Q: The target is a bacterial PIN domain protein: MQYVLDACALLAFLRGEEGADKIESLLLDNNNRCLAHAVNLCEVYFNLVREYGEPTARAAIQNFRDIGILTVDDMSEPFWQDAGNLKATIKRISLADCFGLVTARNFKSPFVTSDHHELEAVSQYFPEIEISFFR

The starting binder is a nanobody, numbered sequentially along its chain: QVQLAETGGGLVQPGGARTLSCAASESIDEFVQMGWYRQAPGKPRELVAEIDIEGKTSYGDSLKGRFTISRDNAANTVNLQMNNLAPEDTALYYCNALQIKNFRLQLYWGQGTQVTVSS

A: Every structure and outcome here is a computed prediction, not a laboratory measurement.

Q: The first candidate makes three substitutions in the binder's CDR3 loop: I100L, R104A and L105E. I100 rests against the target's A59, A60 and N63, and R104 forms salt bridges with its D21 and E24. L105 touches target L14 and Y52 and shares a backbone hydrogen bond with L14. Would swapping the starting design, our baseline, for this variant improve our hit?

A: No, it is predicted to be a large setback, with no reliable bound arrangement. Alanine cannot form the salt bridges, and glutamate puts a charge against a hydrophobic patch. Either could be costly, but the effects of the three substitutions cannot be separated.

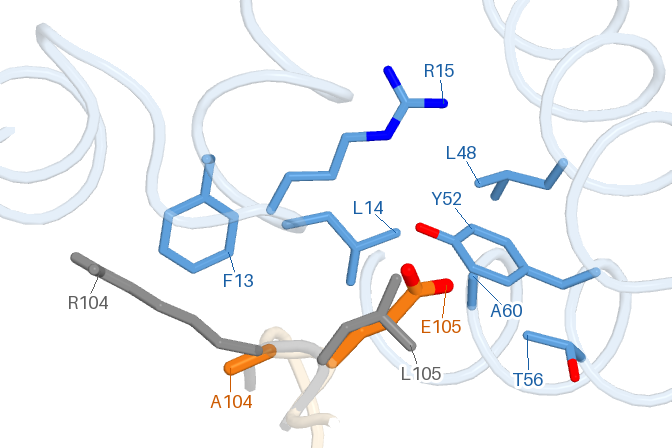
L105E and R104A are overlaid on the earlier pose near target L14 and Y52, with old side chains gray, new ones orange and target residues blue. Throughout, dashed lines are the polar contacts of just the one model drawn; the discussion ignores those that don't recur across predictions.

Q: Binder F103 sits against the target's F13, N63, D66 and I67, and its backbone hydrogen-bonds to N63. Does the F103M variant bind more tightly than the baseline does?

A: No, less tightly, according to the prediction. Methionine keeps the hydrogen bond and still reaches F13 and I67, but loses the packing against N63 and D66. A slender, flexible chain probably covers this surface less well than a flat ring.

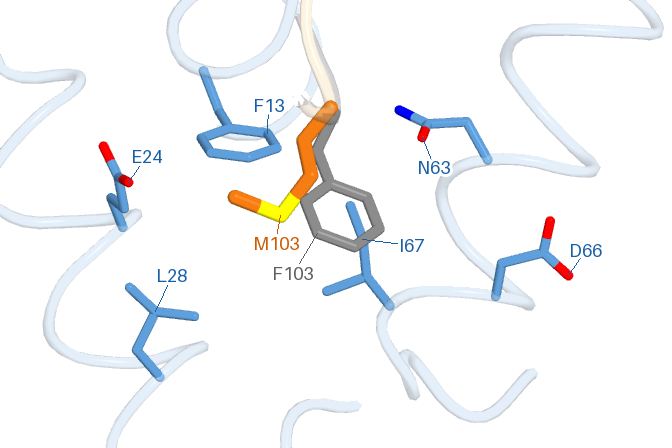
F103M is shown with target F13, N63, D66 and I67.

Q: Binder Q33, in CDR1, hydrogen-bonds to the backbone of target Y52. Binder L98 and L105 both lean on that tyrosine, and L105 also holds target L14. Is there any binding benefit from combining Q33F, L98S and L105Q?

A: None. The set is a major predicted liability, and the binder's placement becomes uncertain. Phenylalanine cannot make glutamine's side-chain hydrogen bond, and turning both leucines polar plausibly strips the hydrophobic cover from Y52.

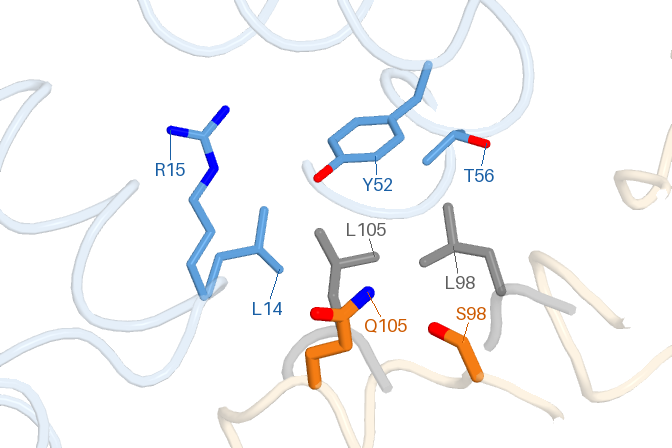
L105Q and L98S appear beside target L14, Y52 and T56.

Q: In CDR2, binder D52 lies against target P55. Would you expect D52N to destabilise the complex?

A: Yes, the complex is likely destabilised severely, and no dependable binding mode emerges. Asparagine is nearly the same size as aspartate, so the proline contact does not explain this. The negative charge might matter, or the carboxylate might support the loop's shape.

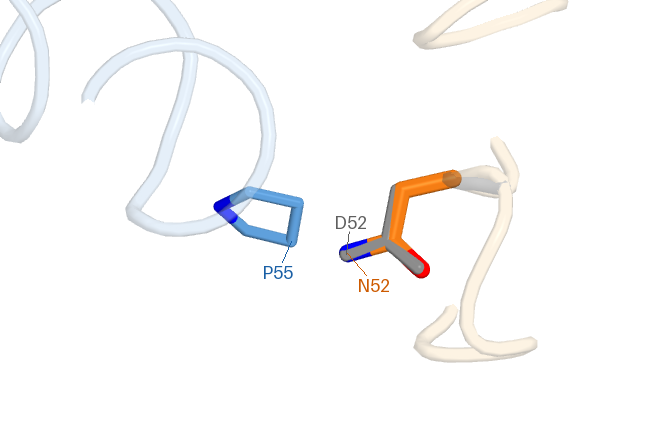
D52N is shown next to target P55.

Q: Binder E54 touches target P55 and forms a salt bridge with target R58. F103 covers the patch around target F13 and I67, while R104 pairs with target D21 and E24. Do E54D, F103K and R104Y together weaken binding?

A: Yes, predicted binding falls sharply, leaving no trustworthy contacts to inspect. The shorter aspartate may struggle to reach R58, lysine brings charge to a partly hydrophobic patch, and tyrosine cannot form salt bridges. Any of these could contribute.

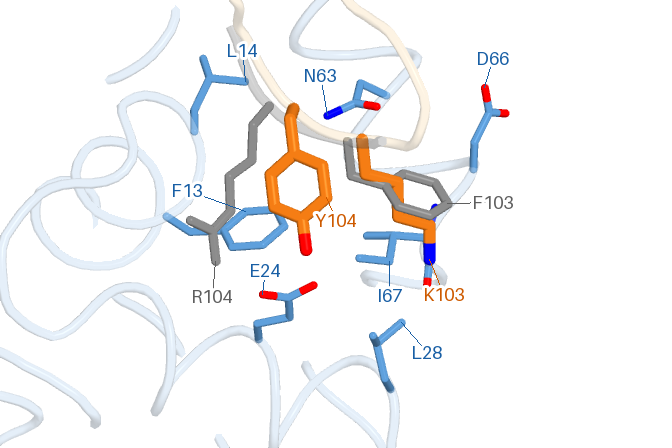
R104Y and F103K are overlaid on the earlier pose near target F13, E24, D66 and I67.

Q: Take R104Y alone, replacing the binder's partner for target D21 and E24. Would that variant improve on the baseline?

A: No, it is a large computed setback, and the binder has no well-defined position. This substitution is therefore damaging even without the other two. The neighbouring carboxylates probably need arginine's positive charge and hydrogen-bond donors, which a neutral ring cannot match.

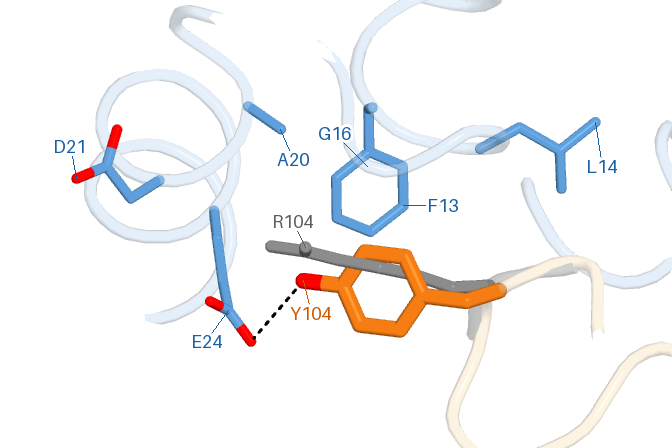
R104Y is shown with target F13, D21 and E24.

Q: The next candidate combines Q33I, F103M and R104A. In the baseline, Q33 bonds to the backbone of target Y52, F103 covers the target's F13 patch, and R104 meets its acidic pair. Does this variant bind more tightly?

A: No, it is expected to bind far less tightly, and its docking is unresolved. F103M is already unfavourable alone, and losing the arginine's charge likely compounds that. The result says little about Q33I itself.

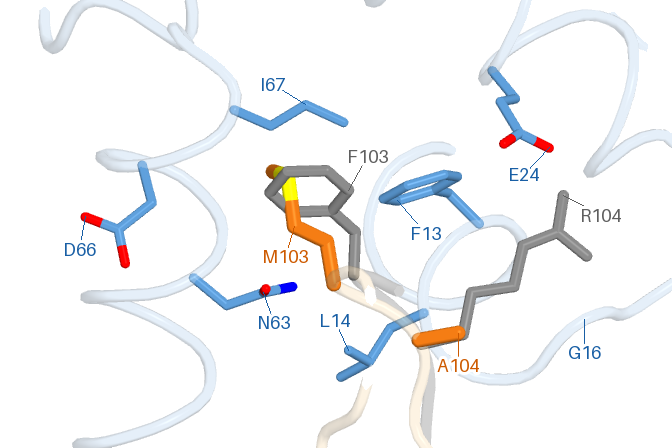
F103M and R104A are overlaid on the earlier pose near target F13, E24, N63 and I67.

Q: The baseline is still the starting design, with F103 against target F13, N63, D66 and I67. Is there any binding benefit from F103Y?

A: Yes, a predicted benefit, and F103Y enters the baseline. Tyrosine touches the same residues and keeps the backbone hydrogen bond to N63, so the contacts do not explain the gain. Its ring presumably preserves the coverage that methionine loses, while its hydroxyl may suit the polar edge of the patch.

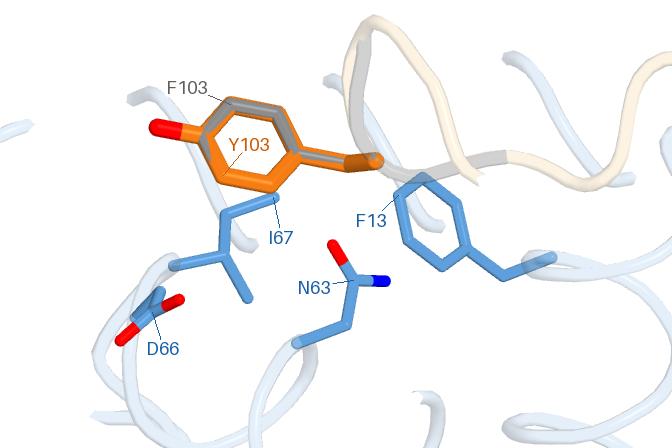
F103Y appears among target F13, N63, D66 and I67.

Q: Binder Y103 now occupies that patch and supplies the backbone bond to target N63. Would you expect Y103P to destabilise the complex?

A: Yes, the complex is likely to be much less stable, and the prediction cannot place the binder with confidence. Proline has no aromatic face, lacks a backbone NH and restricts the backbone's angles, so it could disturb both the packing and the shape of CDR3.

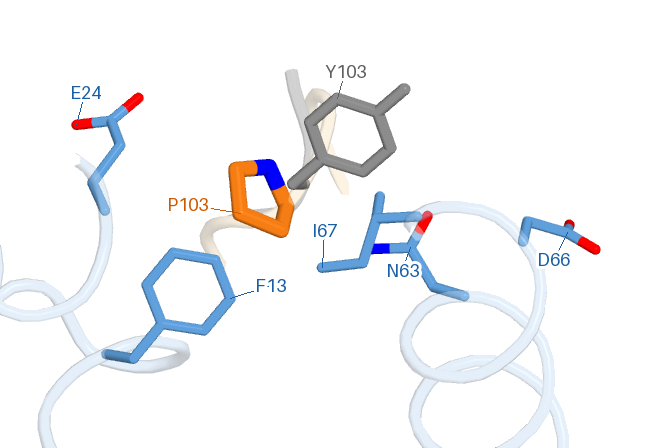
Y103P is shown with target F13, N63, D66 and I67.

Q: Binder L98 touches target Y52, and L105 holds target L14 and Y52. R104 now rests on target F13 as well as pairing with D21 and E24. Do L98P, R104K and L105K weaken binding?

A: Yes, modelled binding is far weaker, with no credible bound geometry. Lysine keeps the charge at 104 but lacks arginine's broad hydrogen-bonding head. Proline may also distort the loop's base, and lysine at 105 puts charge on a hydrophobic surface, so this does not tell us whether R104K alone is tolerated.

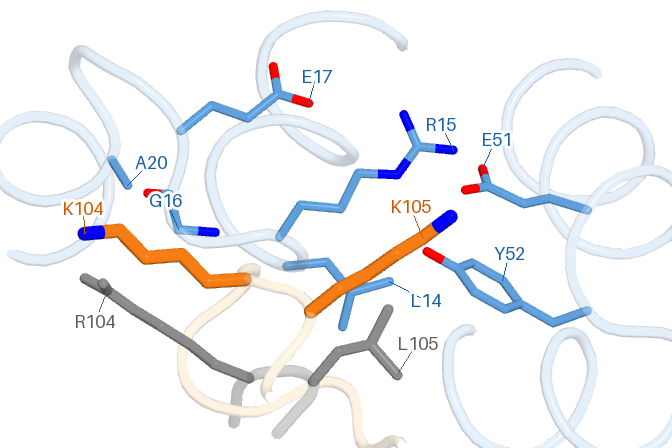
L105K and R104K are overlaid on the earlier pose near target L14, E17, A20 and Y52.

Q: R104Y comes up again, this time beside Y103, replacing the arginine that meets target F13, D21 and E24. Would swapping the baseline for this variant improve our hit?

A: No, the prediction is again a large setback with an uncertain interface. Tyrosine could in principle lie against F13, but it fares badly with either ring at 103. That suggests the salt bridges are the arginine's main contribution.

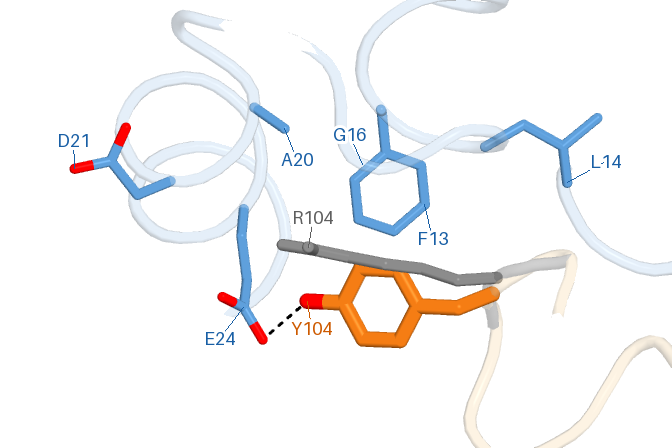
R104Y appears beside target F13, A20, D21 and E24.

Q: In the current baseline, binder Q33 only grazes target Y52. Does the Q33I variant bind more tightly?

A: No, it is predicted to bind about as tightly, so the baseline keeps glutamine. Isoleucine does settle against Y52, but that hydrophobic contact may only make up for the polar interactions that glutamine can offer.

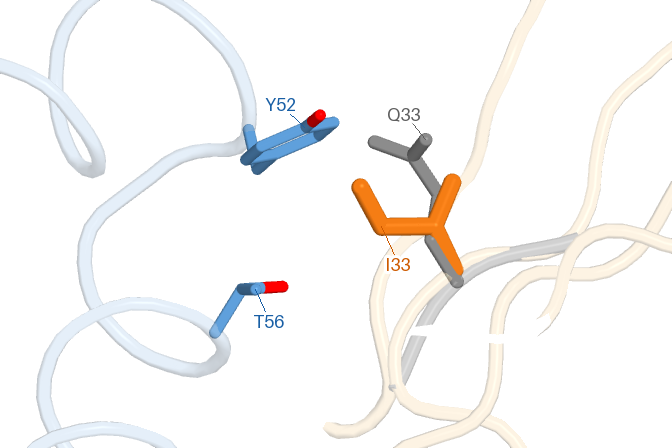
Q33I is shown with target Y52 and T56.

Q: Binder I100 lies along a target helix at A59, A60 and N63. Is there any binding benefit from I100E?

A: None. It is a severe liability in the prediction, and no convincing complex forms. The alanines offer a nonpolar surface with nothing to balance a charge, so glutamate probably pays for shedding water and gains little in return.

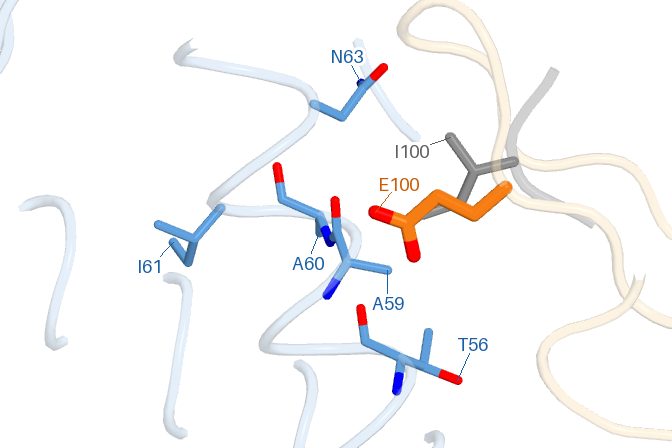
I100E is overlaid on the earlier pose near target A59, A60 and N63.

Q: Binder V32, in CDR1, touches target T56. Would you expect V32L to destabilise the complex?

A: No, the complex is likely stabilised, and V32L joins F103Y in the baseline. Leucine keeps the T56 contact and extends to target A59, about a helical turn away. Its extra length seems to cover nonpolar surface that valine cannot reach.

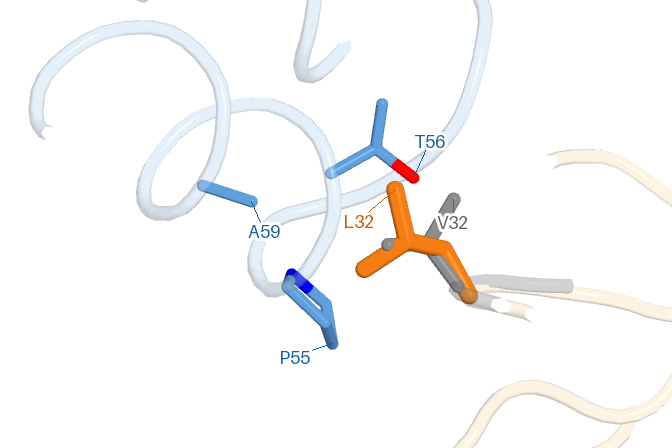
V32L appears beside target P55, T56 and A59.

Q: Binder L98 meets target Y52, I100 meets target A59, A60 and N63, and L105 meets target L14 and Y52. Do L98A, I100M and L105I weaken binding?

A: Yes, predicted binding is much weaker. A98 loses Y52 and only brushes target T56, while M100 keeps the same partners. I105 retains leucine's contacts, including the backbone bond, and adds target L48 and T56. Elsewhere, binder Q33 gains a hydrogen bond to T56, and binder R104 and L107 pick up target L14 and Y52 respectively.

However, binder E54 loses both target P55 and its salt bridge to R58, and binder Y103 loses target D66. The binder may be shifting around its reshaped hydrophobic residues, gaining contacts worth less than those it gives up. No single substitution can be blamed.

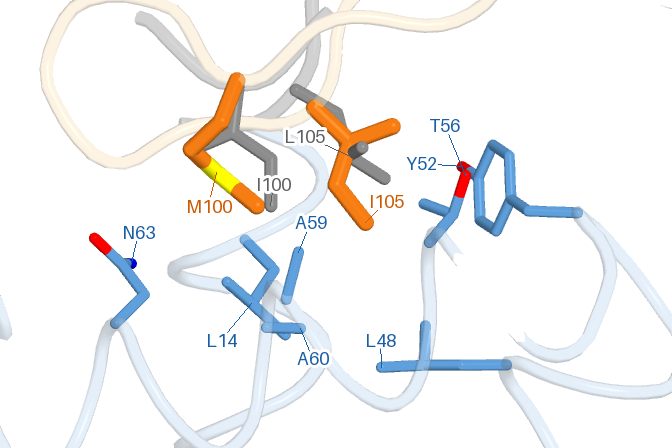
L105I and I100M are shown with target L14, L48, Y52, A59 and N63.

Q: Binder Q33 hydrogen-bonds to the backbone of target Y52 in this baseline, while binder S58 and Q99 have no consistent contact with the target. Would a candidate with Q33I, S58K and Q99L improve our hit?

A: Yes, it is a predicted improvement, and all three are carried forward. I33 rests against Y52, while K58 and L99 still make no lasting contact. Binder I53 gains target P55, and binder I100 lets go of target A60. Since Q33I alone is neutral on the earlier baseline, the gain may come from indirect effects of the other two substitutions or from I33 now sitting beside L32. The contacts do not settle which.

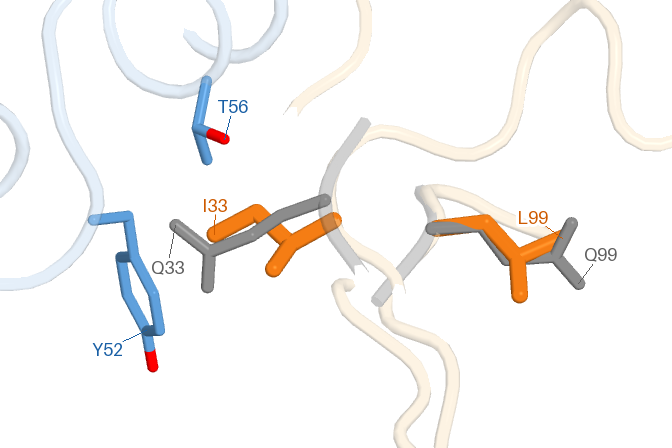
Q33I and Q99L are shown with target Y52 and T56.

Q: Which design is best overall?

A: That last candidate, which carries V32L, Q33I, S58K, Q99L and F103Y. It is predicted to bind far better than the starting design, and its interface is modelled with confidence.

Its sequence is: QVQLAETGGGLVQPGGARTLSCAASESIDEFLIMGWYRQAPGKPRELVAEIDIEGKTKYGDSLKGRFTISRDNAANTVNLQMNNLAPEDTALYYCNALLIKNYRLQLYWGQGTQVTVSS

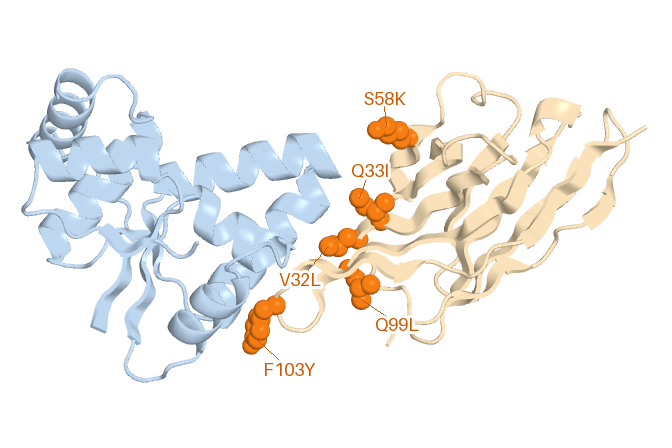
The whole final complex shows the target in pale blue and the binder in pale orange, with side chains that differ from the start as orange spheres.

Q: What does this target want from a binder?

A: The predictions favour a CDR3 that places a positive charge amid closely fitted hydrophobic residues. Binder position 103 suits an aromatic ring, preferably tyrosine, over target F13, N63, D66 and I67. Position 104 suits arginine, facing target D21 and E24. Leucines at 98 and 105 cover target Y52 and L14, isoleucine at 100 lies on target A59 and N63, and the backbone at 103 and 105 anchors the loop with hydrogen bonds.

In CDR1, they favour leucine at 32, reaching target T56 and A59, and accept isoleucine at 33 against target Y52. In CDR2, they favour keeping D52, with I53 and E54 on target P55 and E54 paired with target R58.

They disfavour methionine or proline at 103, tyrosine at 104, a negative charge at 100 and asparagine at 52. Replacing the leucines at 98 and 105 also looks risky, even with other nonpolar residues, though that evidence comes only from combined substitutions.